The EVE domain-containing protein, from Archaea, sets a binder a two-sided problem. The surface in question is built mostly from helices and is rich in aspartate and glutamate, so it attracts positive charge and repels negative charge. Scattered among those acids are tyrosine, tryptophan and leucine side chains that offer greasy contact. A binder has to satisfy both kinds of chemistry at once, in a small space.

The target chain, which may be one domain of the full protein: MSEDQNYGYILRLSTEDWRDQVYELKKYYSGVMRGWKRETPILLAMKTDAGDSFIGYGVVGKVEHLWELPPEEEAYCRENNWKCALTFKALNRFERPYPIKESLLAEDPRKGSFLHAARLTEDQVDAILDAAEEYQEKTENP

The binder is a nanobody, and this is the first baseline: DVQLQASGGGSVQAGGSLRLSCVASQNMFSFALIGWYRQVPGSQRERVALIVFETITPAGSVEGRFTISRDNAKNSIYLQMNNLKPEDSAVYYCRALKRKFYWGQGTQVTVSS

A model of the two together, with the target as the first chain:
Amino acid sequence: MSEDQNYGYILRLSTEDWRDQVYELKKYYSGVMRGWKRETPILLAMKTDAGDSFIGYGVVGKVEHLWELPPEEEAYCRENNWKCALTFKALNRFERPYPIKESLLAEDPRKGSFLHAARLTEDQVDAILDAAEEYQEKTENP
Amino acid sequence: DVQLQASGGGSVQAGGSLRLSCVASQNMFSFALIGWYRQVPGSQRERVALIVFETITPAGSVEGRFTISRDNAKNSIYLQMNNLKPEDSAVYYCRALKRKFYWGQGTQVTVSS
Repeated sequence: MSEDQNYGYILRLSTEDWRDQVYELKKYYSGVMRGWKRETPILLAMKTDAGDSFIGYGVVGKVEHLWELPPEEEAYCRENNWKCALTFKALNRFERPYPIKESLLAEDPRKGSFLHAARLTEDQVDAILDAAEEYQEKTENP
Repeated sequence: DVQLQASGGGSVQAGGSLRLSCVASQNMFSFALIGWYRQVPGSQRERVALIVFETITPAGSVEGRFTISRDNAKNSIYLQMNNLKPEDSAVYYCRALKRKFYWGQGTQVTVSS
């Protein structure tokens, strides 16, 4: 059992506007606290035409609590009930959303909102990313 | 809803200047992001210059030639475009973020050689 292993997380996006915000600002504003730290891999998920899907992947470069943000950004977060900002050092978007039901999480009892901020082991993150890349290369697809 | 009205496009010869304006229907301090994008036919819209809260982020391709500014009293942002090149020809759009993204109507910029 690893004692000091890096973990990743799933972070959900409830609307296309919040997805666009992430990719324009390279930031995710989190409404939950999970001991966020630098170098954490994040799988971004949202509901799509193909069902609940992974839409992209990022690596956290900086974590800022509300008191660390400039006043306008802090007010914006408070307005939206967000607790912190995760700035990505790397951020990619999949061209084809990868359905969660086709991933190793297909039978995971955590569904929908229960997957939000769900922790993943390094091996799970790597496996999902490998499968998502393979999913991008298929010519036939849901 | 937010309404954005862009203006100031036109035709100019290479090396010339233009100043675009975008007027917002709401207070500028209410936007997380406001700025300019452009689109050449057959391509995706690309970022030109943004104000993200208080930080200005120009696109590298126009850095040093285009300057974004804002006038909070007039609820307006501007794009001063200097030393224009034919590859700057595009439809320019303003965009704002306040709980959702809004686009303004485009204004055409045409730079002839």

Residues are numbered sequentially along each chain, not by an antibody scheme. All structures and binding effects here come from computation, not from measurement.

In the baseline's modelled interface, binder R95 in CDR3 forms salt bridges with target D20 and E24, and framework R70 forms one with E72. Framework Y37 hydrogen-bonds to E24. The greasy side comes from F53 and V52 in CDR2, A32 in CDR1, and L97 and F101 in CDR3. Each mutant below is compared with the current baseline, which changes only when a mutant is predicted to do better.

## Mutant 1: F53Y and E54Y

Changing two neighbors in CDR2, F53Y and E54Y, is predicted to impair binding badly. In the baseline, F53 lies against target E72, E73 and Y76, while E54 sits near E72, a like charge. The model finds no settled position for either new tyrosine. Removing E54's negative charge might have been expected to help, so charge alone does not explain this result. The baseline stays.

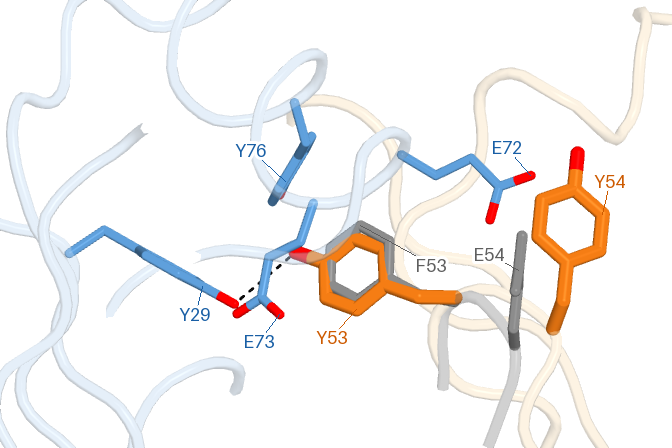
F53Y and E54Y near target Y29, E72, E73 and Y76, with the old side chains gray, the new ones orange and the target blue. In every panel, a dashed line is a polar contact in that particular model; the text follows the consensus of the predictions, so the two can differ.

## Mutant 2: F53H and F101Y

With F53H in CDR2 and F101Y in CDR3, the mutant is far less likely to bind, by the model. F53 loses its placement over E72, E73 and Y76. F101, which touches D17, D20 and Q21 and hydrogen-bonds to D17 through its backbone, is no longer placed reliably either. Both mutations add polarity to a greasy ring, which may suit these spots poorly. The baseline is unchanged.

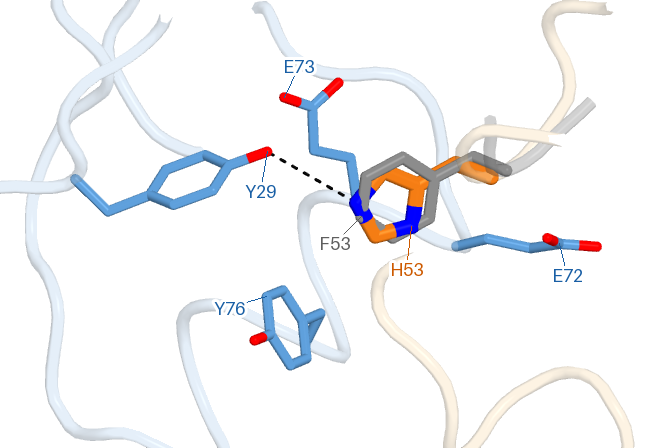
F53H in close-up, with target Y29, E72, E73 and Y76.

## Mutant 3: F53Q and R95H

F53Q in CDR2 joined to R95H in CDR3 gives a large predicted loss of binding. R95 bridges to D20 and E24 in the baseline, and neither replacement has a dependable modelled contact. Histidine is mostly uncharged at neutral pH, so it probably answers those two acids less well than arginine. F53Q also swaps an aromatic ring for a polar chain, and the two effects cannot be separated. The baseline stays as it is.

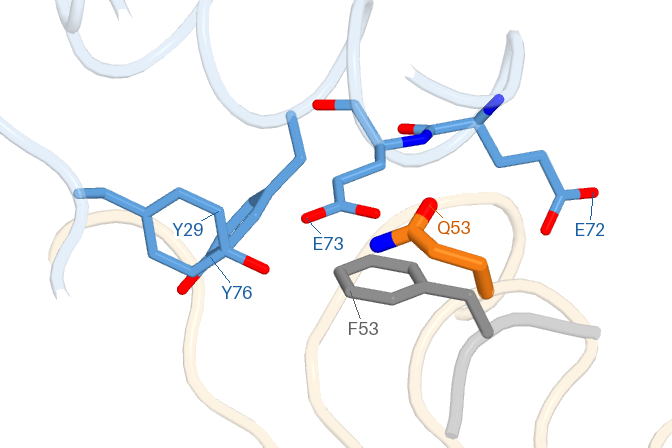
F53Q in close-up, with target Y29, E72, E73 and Y76.

## Mutant 4: F53Q and F101Y

Combining F53Q with F101Y is predicted to impair binding severely. The contacts at stake are F53's with E72, E73 and Y76, and F101's with D17, D20 and Q21; the model cannot place either new side chain with confidence. Glutamine lacks the greasy ring that F53 lays against Y76, a likely part of the cost. The baseline carries on unchanged.

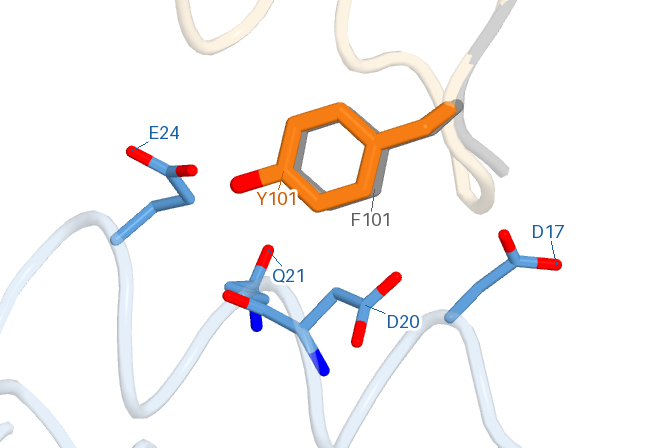
F101Y laid onto the earlier design's pose, with target D17, D20, Q21 and E24.

## Mutant 5: V52S and F101Y

V52S, in CDR2, and F101Y, in CDR3, together make binding much less likely, by the model. V52 rests against target L25 in the baseline, one greasy side chain meeting another. Serine is smaller and polar, so it probably offers L25 little. How much F101Y adds to the damage is unknown, since the two arrive together. Neither mutation is kept.

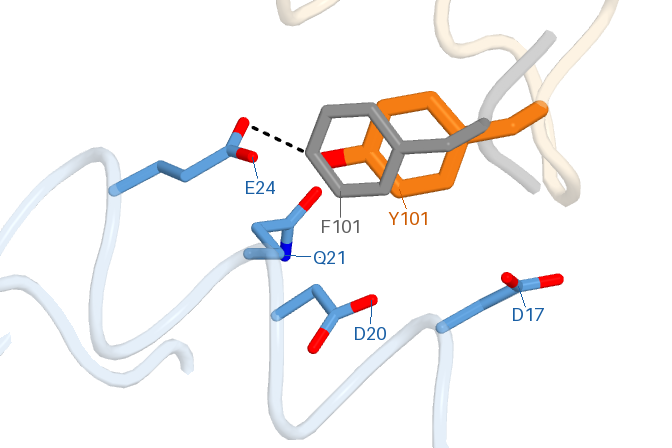
F101Y in close-up, with target D17, D20, Q21 and E24.

## Mutant 6: F29G and L97G

Two glycines, F29G in CDR1 and L97G in CDR3, produce a mutant with far poorer predicted binding. F29 only grazes E72 in the baseline, whereas L97 sits firmly against Q21. Glycine has no side chain to make either contact, and its flexibility may also loosen the loops. The baseline remains in place.

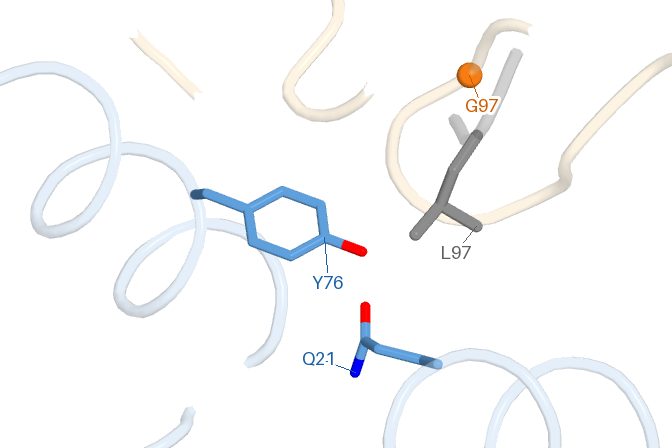
L97G laid onto the earlier design's pose, with target Q21 and Y76.

## Mutant 7: A32F and R99L

A32F in CDR1 with R99L in CDR3 is predicted to impair binding, plainly though less drastically than the mutants so far. A32 is a small residue resting on Y76, and R99 lightly touches W18, E79 and N80. Neither replacement settles in the model. Phenylalanine is much larger than alanine and may simply not fit, although the lost arginine charge could matter too. The baseline holds.

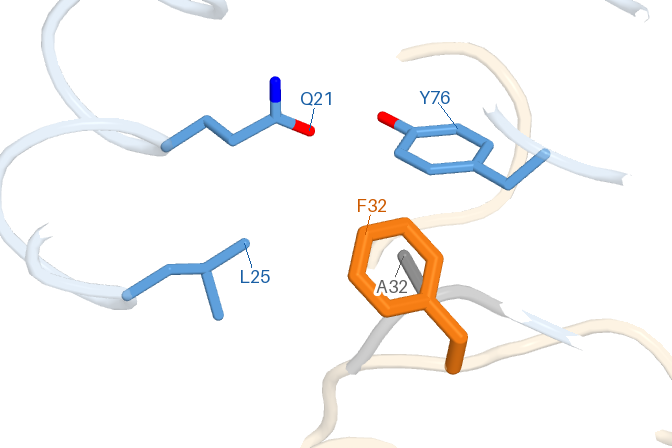
A32F in close-up, with target Q21, L25 and Y76.

## Mutant 8: L97W and R99Q

L97W and R99Q, both in CDR3, leave the mutant far less likely to bind, by the model. L97 gives up its dependable contact with Q21, and R99 its light ones with W18, E79 and N80. Glutamine is polar but uncharged, so it can no longer offer E79 an opposite charge. Tryptophan's extra bulk may be just as much to blame. The baseline is retained.

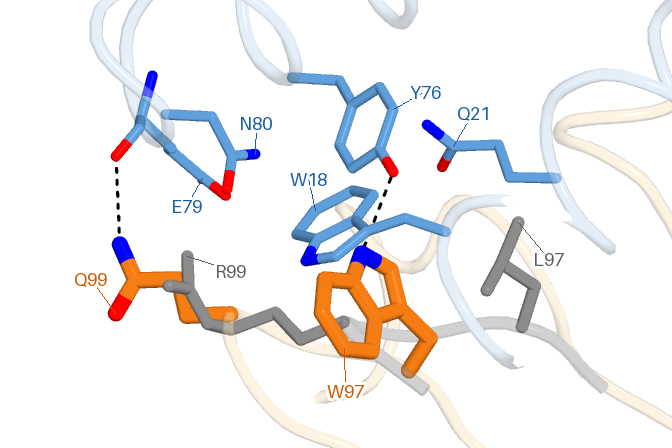
L97W and R99Q in close-up, with target W18, Q21, Y76, E79 and N80.

## Mutant 9: F53K and L97G

F53K in CDR2, paired with L97G in CDR3, is predicted to weaken binding greatly. On charge alone, a lysine beside E72 and E73 looks attractive. Yet no reliable contact appears in the model, and F53's ring over Y76 is gone. Greasy contact may count for more than added charge here, but the simultaneous loss of L97's side chain keeps that uncertain. The baseline does not change.

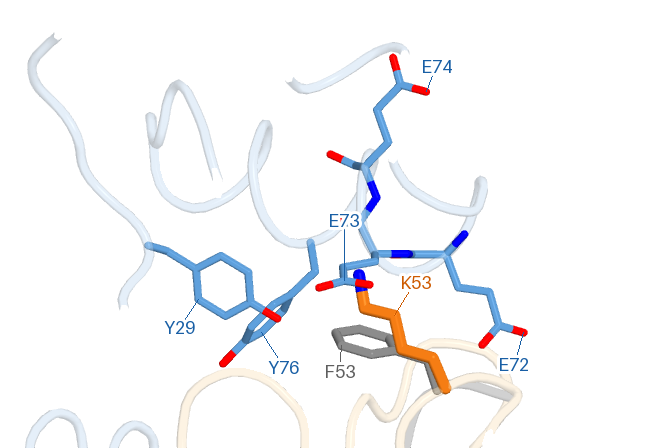
F53K laid onto the earlier design's pose, with target Y29, E72, E73, E74 and Y76.

## Mutant 10: L50V and R95H

Together, L50V in CDR2 and R95H in CDR3 are predicted to cost a great deal of binding. L50 merely brushes E24, and valine is only slightly smaller. R95 has more to lose: its salt bridges with D20 and E24 need a positive charge that histidine mostly lacks. That makes R95H the likelier culprit, though this pair does not prove it. The baseline stands.

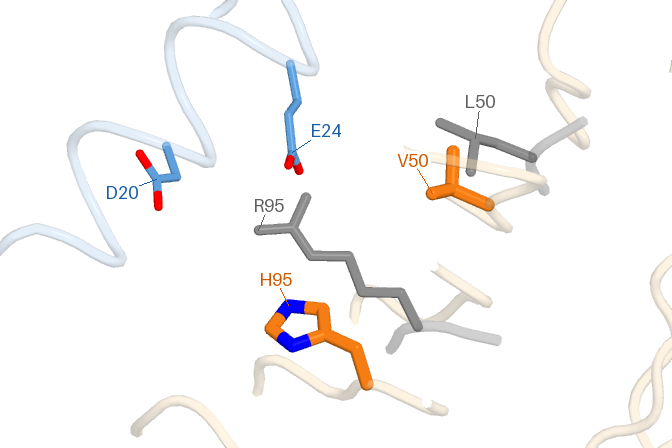
R95H and L50V in close-up, with target D20 and E24.

## Mutant 11: F29H and K100F

F29H in CDR1 and K100F in CDR3 make a mutant that is less likely to bind, by the model, a plain loss rather than a huge one. F29 has only slight contact with E72, while K100 lies against D17. A large greasy ring is probably a poor partner for the acidic D17. Neither new side chain is placed confidently, and the baseline is kept.

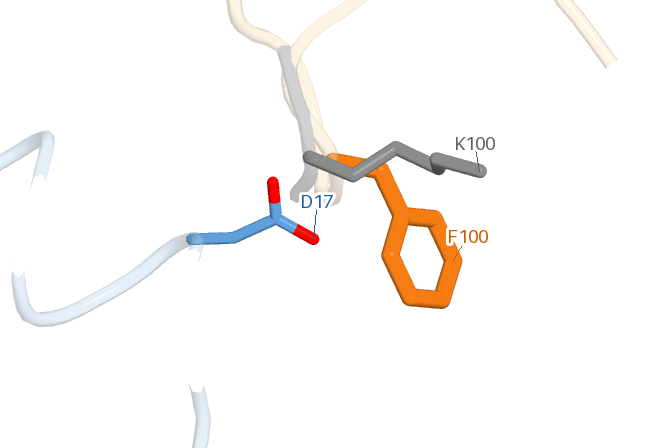
K100F in close-up, with target D17.

## Mutant 12: K98W and K100G

K98W and K100G, two mutations in CDR3, are together predicted to improve binding. K98 has no steady target contact beforehand; W98 lightly meets E79. K100's contact with D17 shrinks to a slight one from G100 to D17 and W18. Losing two positive charges near an acidic surface should not obviously help, but R99 now forms a salt bridge with E79, which may be part of the gain. Both mutations enter the new baseline.

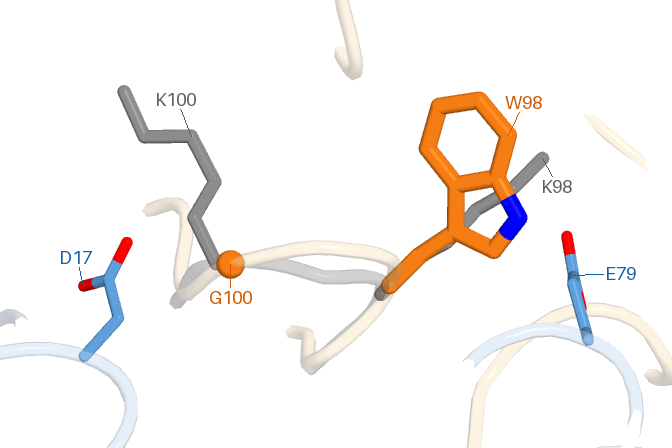
K100G and K98W in close-up, with target D17 and E79.

## Mutant 13: L97F and G100W

Against this new baseline, L97F with G100W is predicted to impair binding strongly. L97 sits on Q21, and G100 lightly touches D17 and W18; the model loses both placements. Both replacements are bulkier, and the space that G100 occupies may not admit a large side chain. Which mutation does more harm cannot be told. The baseline keeps L97 and G100.

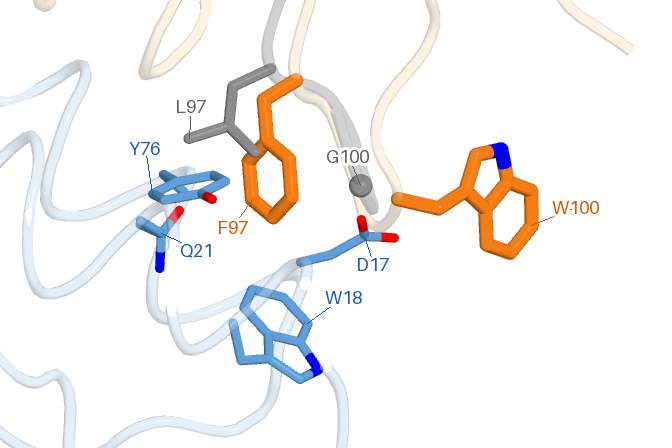
L97F and G100W in close-up, with target D17, W18, Q21 and Y76.

## Mutant 14: R95T and R99L

Replacing two CDR3 arginines, R95T and R99L, makes binding far less likely, by the model. In the baseline, R95 bridges to D20 and E24, and R99 to E79. Threonine and leucine carry no charge, so neither can form a salt bridge, the simplest likely reason for the loss. Both arginines stay in the baseline.

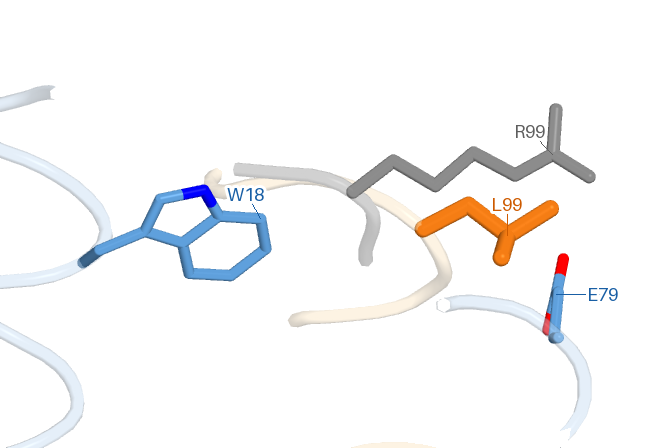
R99L laid onto the earlier design's pose, with target W18 and E79.

## Mutant 15: L97I and R99M

L97I and R99M, again both in CDR3, bring a large predicted drop in binding. Isoleucine matches leucine in size but branches differently, so L97I looks mild on paper. R99M is a greater chemical change: methionine is long but uncharged, and it cannot keep the salt bridge with E79. That may explain much of the loss, without clearing L97I. The baseline is untouched.

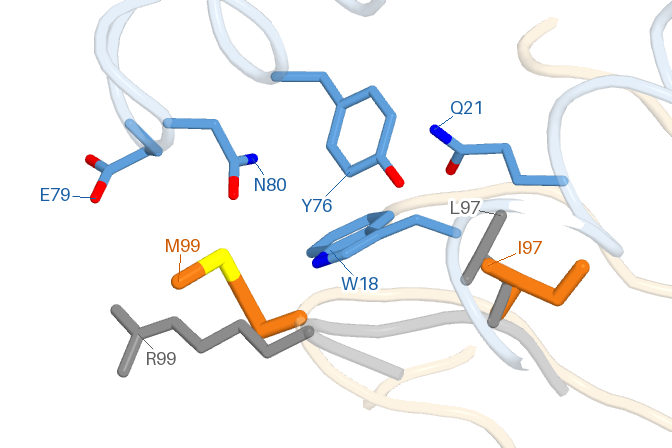
L97I and R99M in close-up, with target W18, Q21, Y76, E79 and N80.

## Mutant 16: A32M and G100I

A32M in CDR1 and G100I in CDR3 yield a mutant predicted to bind far less well. A32 touches Y76, and G100 makes only slight contact with D17 and W18. Both mutations put a larger greasy side chain where a small residue sits, so crowding is a reasonable guess. The model settles on no placement for either, and the baseline continues.

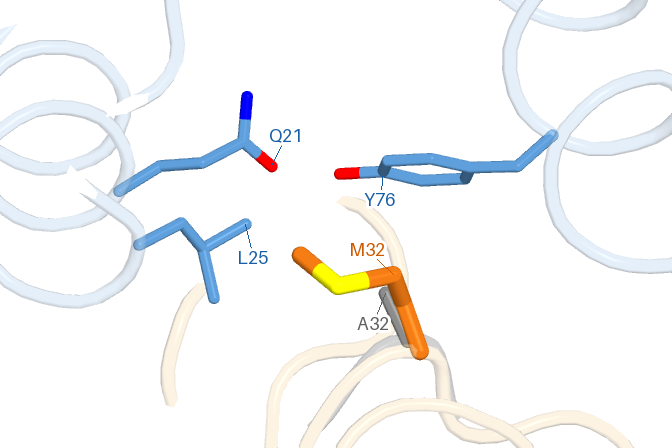
A32M in close-up, with target Q21, L25 and Y76.

## Mutant 17: V52I and R99K

V52I in CDR2 with R99K in CDR3 is predicted to improve binding. I52 keeps the greasy contact with L25, and K99 keeps the salt bridge with E79 while also lying against it. Elsewhere, binder L33 now meets E24 and L25, and L97 reaches L25. Both mutations preserve the character of the residue they replace, which may be why the interface tolerates them; their separate shares are unknown. Both join the baseline.

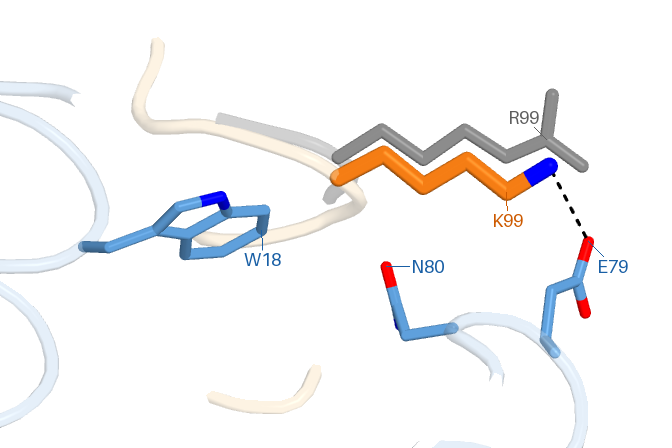
R99K in close-up, with target W18, E79 and N80.

## Mutant 18: F29Y and S30G

F29Y and S30G, side by side in CDR1, give a mutant that is more likely to bind, by the model. Y29 retains F29's contact with E72. S30 had no steady contact, whereas G30 hydrogen-bonds to E72 through its backbone. L97 also gains contact with Y76. Glycine's flexibility may help the backbone reach E72, although Y29 changes at the same time. Both mutations are carried forward.

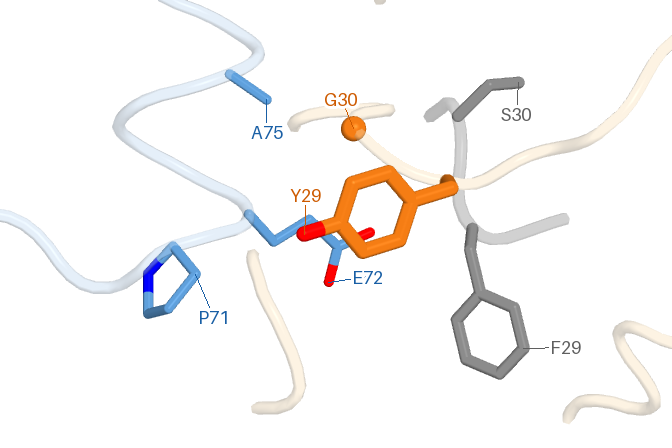
F29Y and S30G in close-up, with target P71, E72 and A75.

## The overall best design

The last mutant is the overall best, carrying F29Y, S30G, V52I, K98W, K99 in place of R99, and K100G. It is predicted to bind far better than the starting design: DVQLQASGGGSVQAGGSLRLSCVASQNMYGFALIGWYRQVPGSQRERVALIIFETITPAGSVEGRFTISRDNAKNSIYLQMNNLKPEDSAVYYCRALWKGFYWGQGTQVTVSS

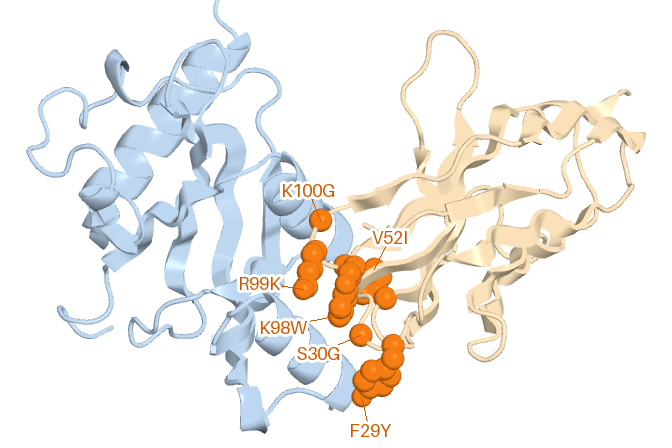
The whole final complex, with the target pale blue, the binder pale orange, and the side chains that differ from the start as orange spheres.

## What this target wants from a binder

The predictions favor positive charge facing the acids. R95 serves D20 and E24, and every mutant that replaces it fares far worse, though always with a second mutation. At position 99, arginine and lysine can both pair with E79, while the uncharged leucine, glutamine and methionine all appear in losing pairs. Framework R70 and R47 add salt bridges to E72 and E24 in the final model, but neither was varied.

They also favor well-shaped greasy contact. F53 should probably stay phenylalanine, since tyrosine, histidine, glutamine and lysine all come with large losses. The same caution covers F101, where only tyrosine was tried, and L97, where glycine, tryptophan, phenylalanine and isoleucine all fail in company. Position 52 wants a greasy side chain against L25: isoleucine is accepted, and serine appears in a losing pair.

Small residues look best at 32, beside Y76, and at 100, near D17 and W18, where bulky greasy replacements accompany every loss. In CDR1, an aromatic residue at 29 and glycine at 30 suit E72 in the final model.

What to avoid, then, is giving up charge opposite D20, E24 or E79, polar swaps at the greasy positions, and bulk where the fit is tight. Because every mutant changes two residues, these are leanings to test one mutation at a time, not settled rules.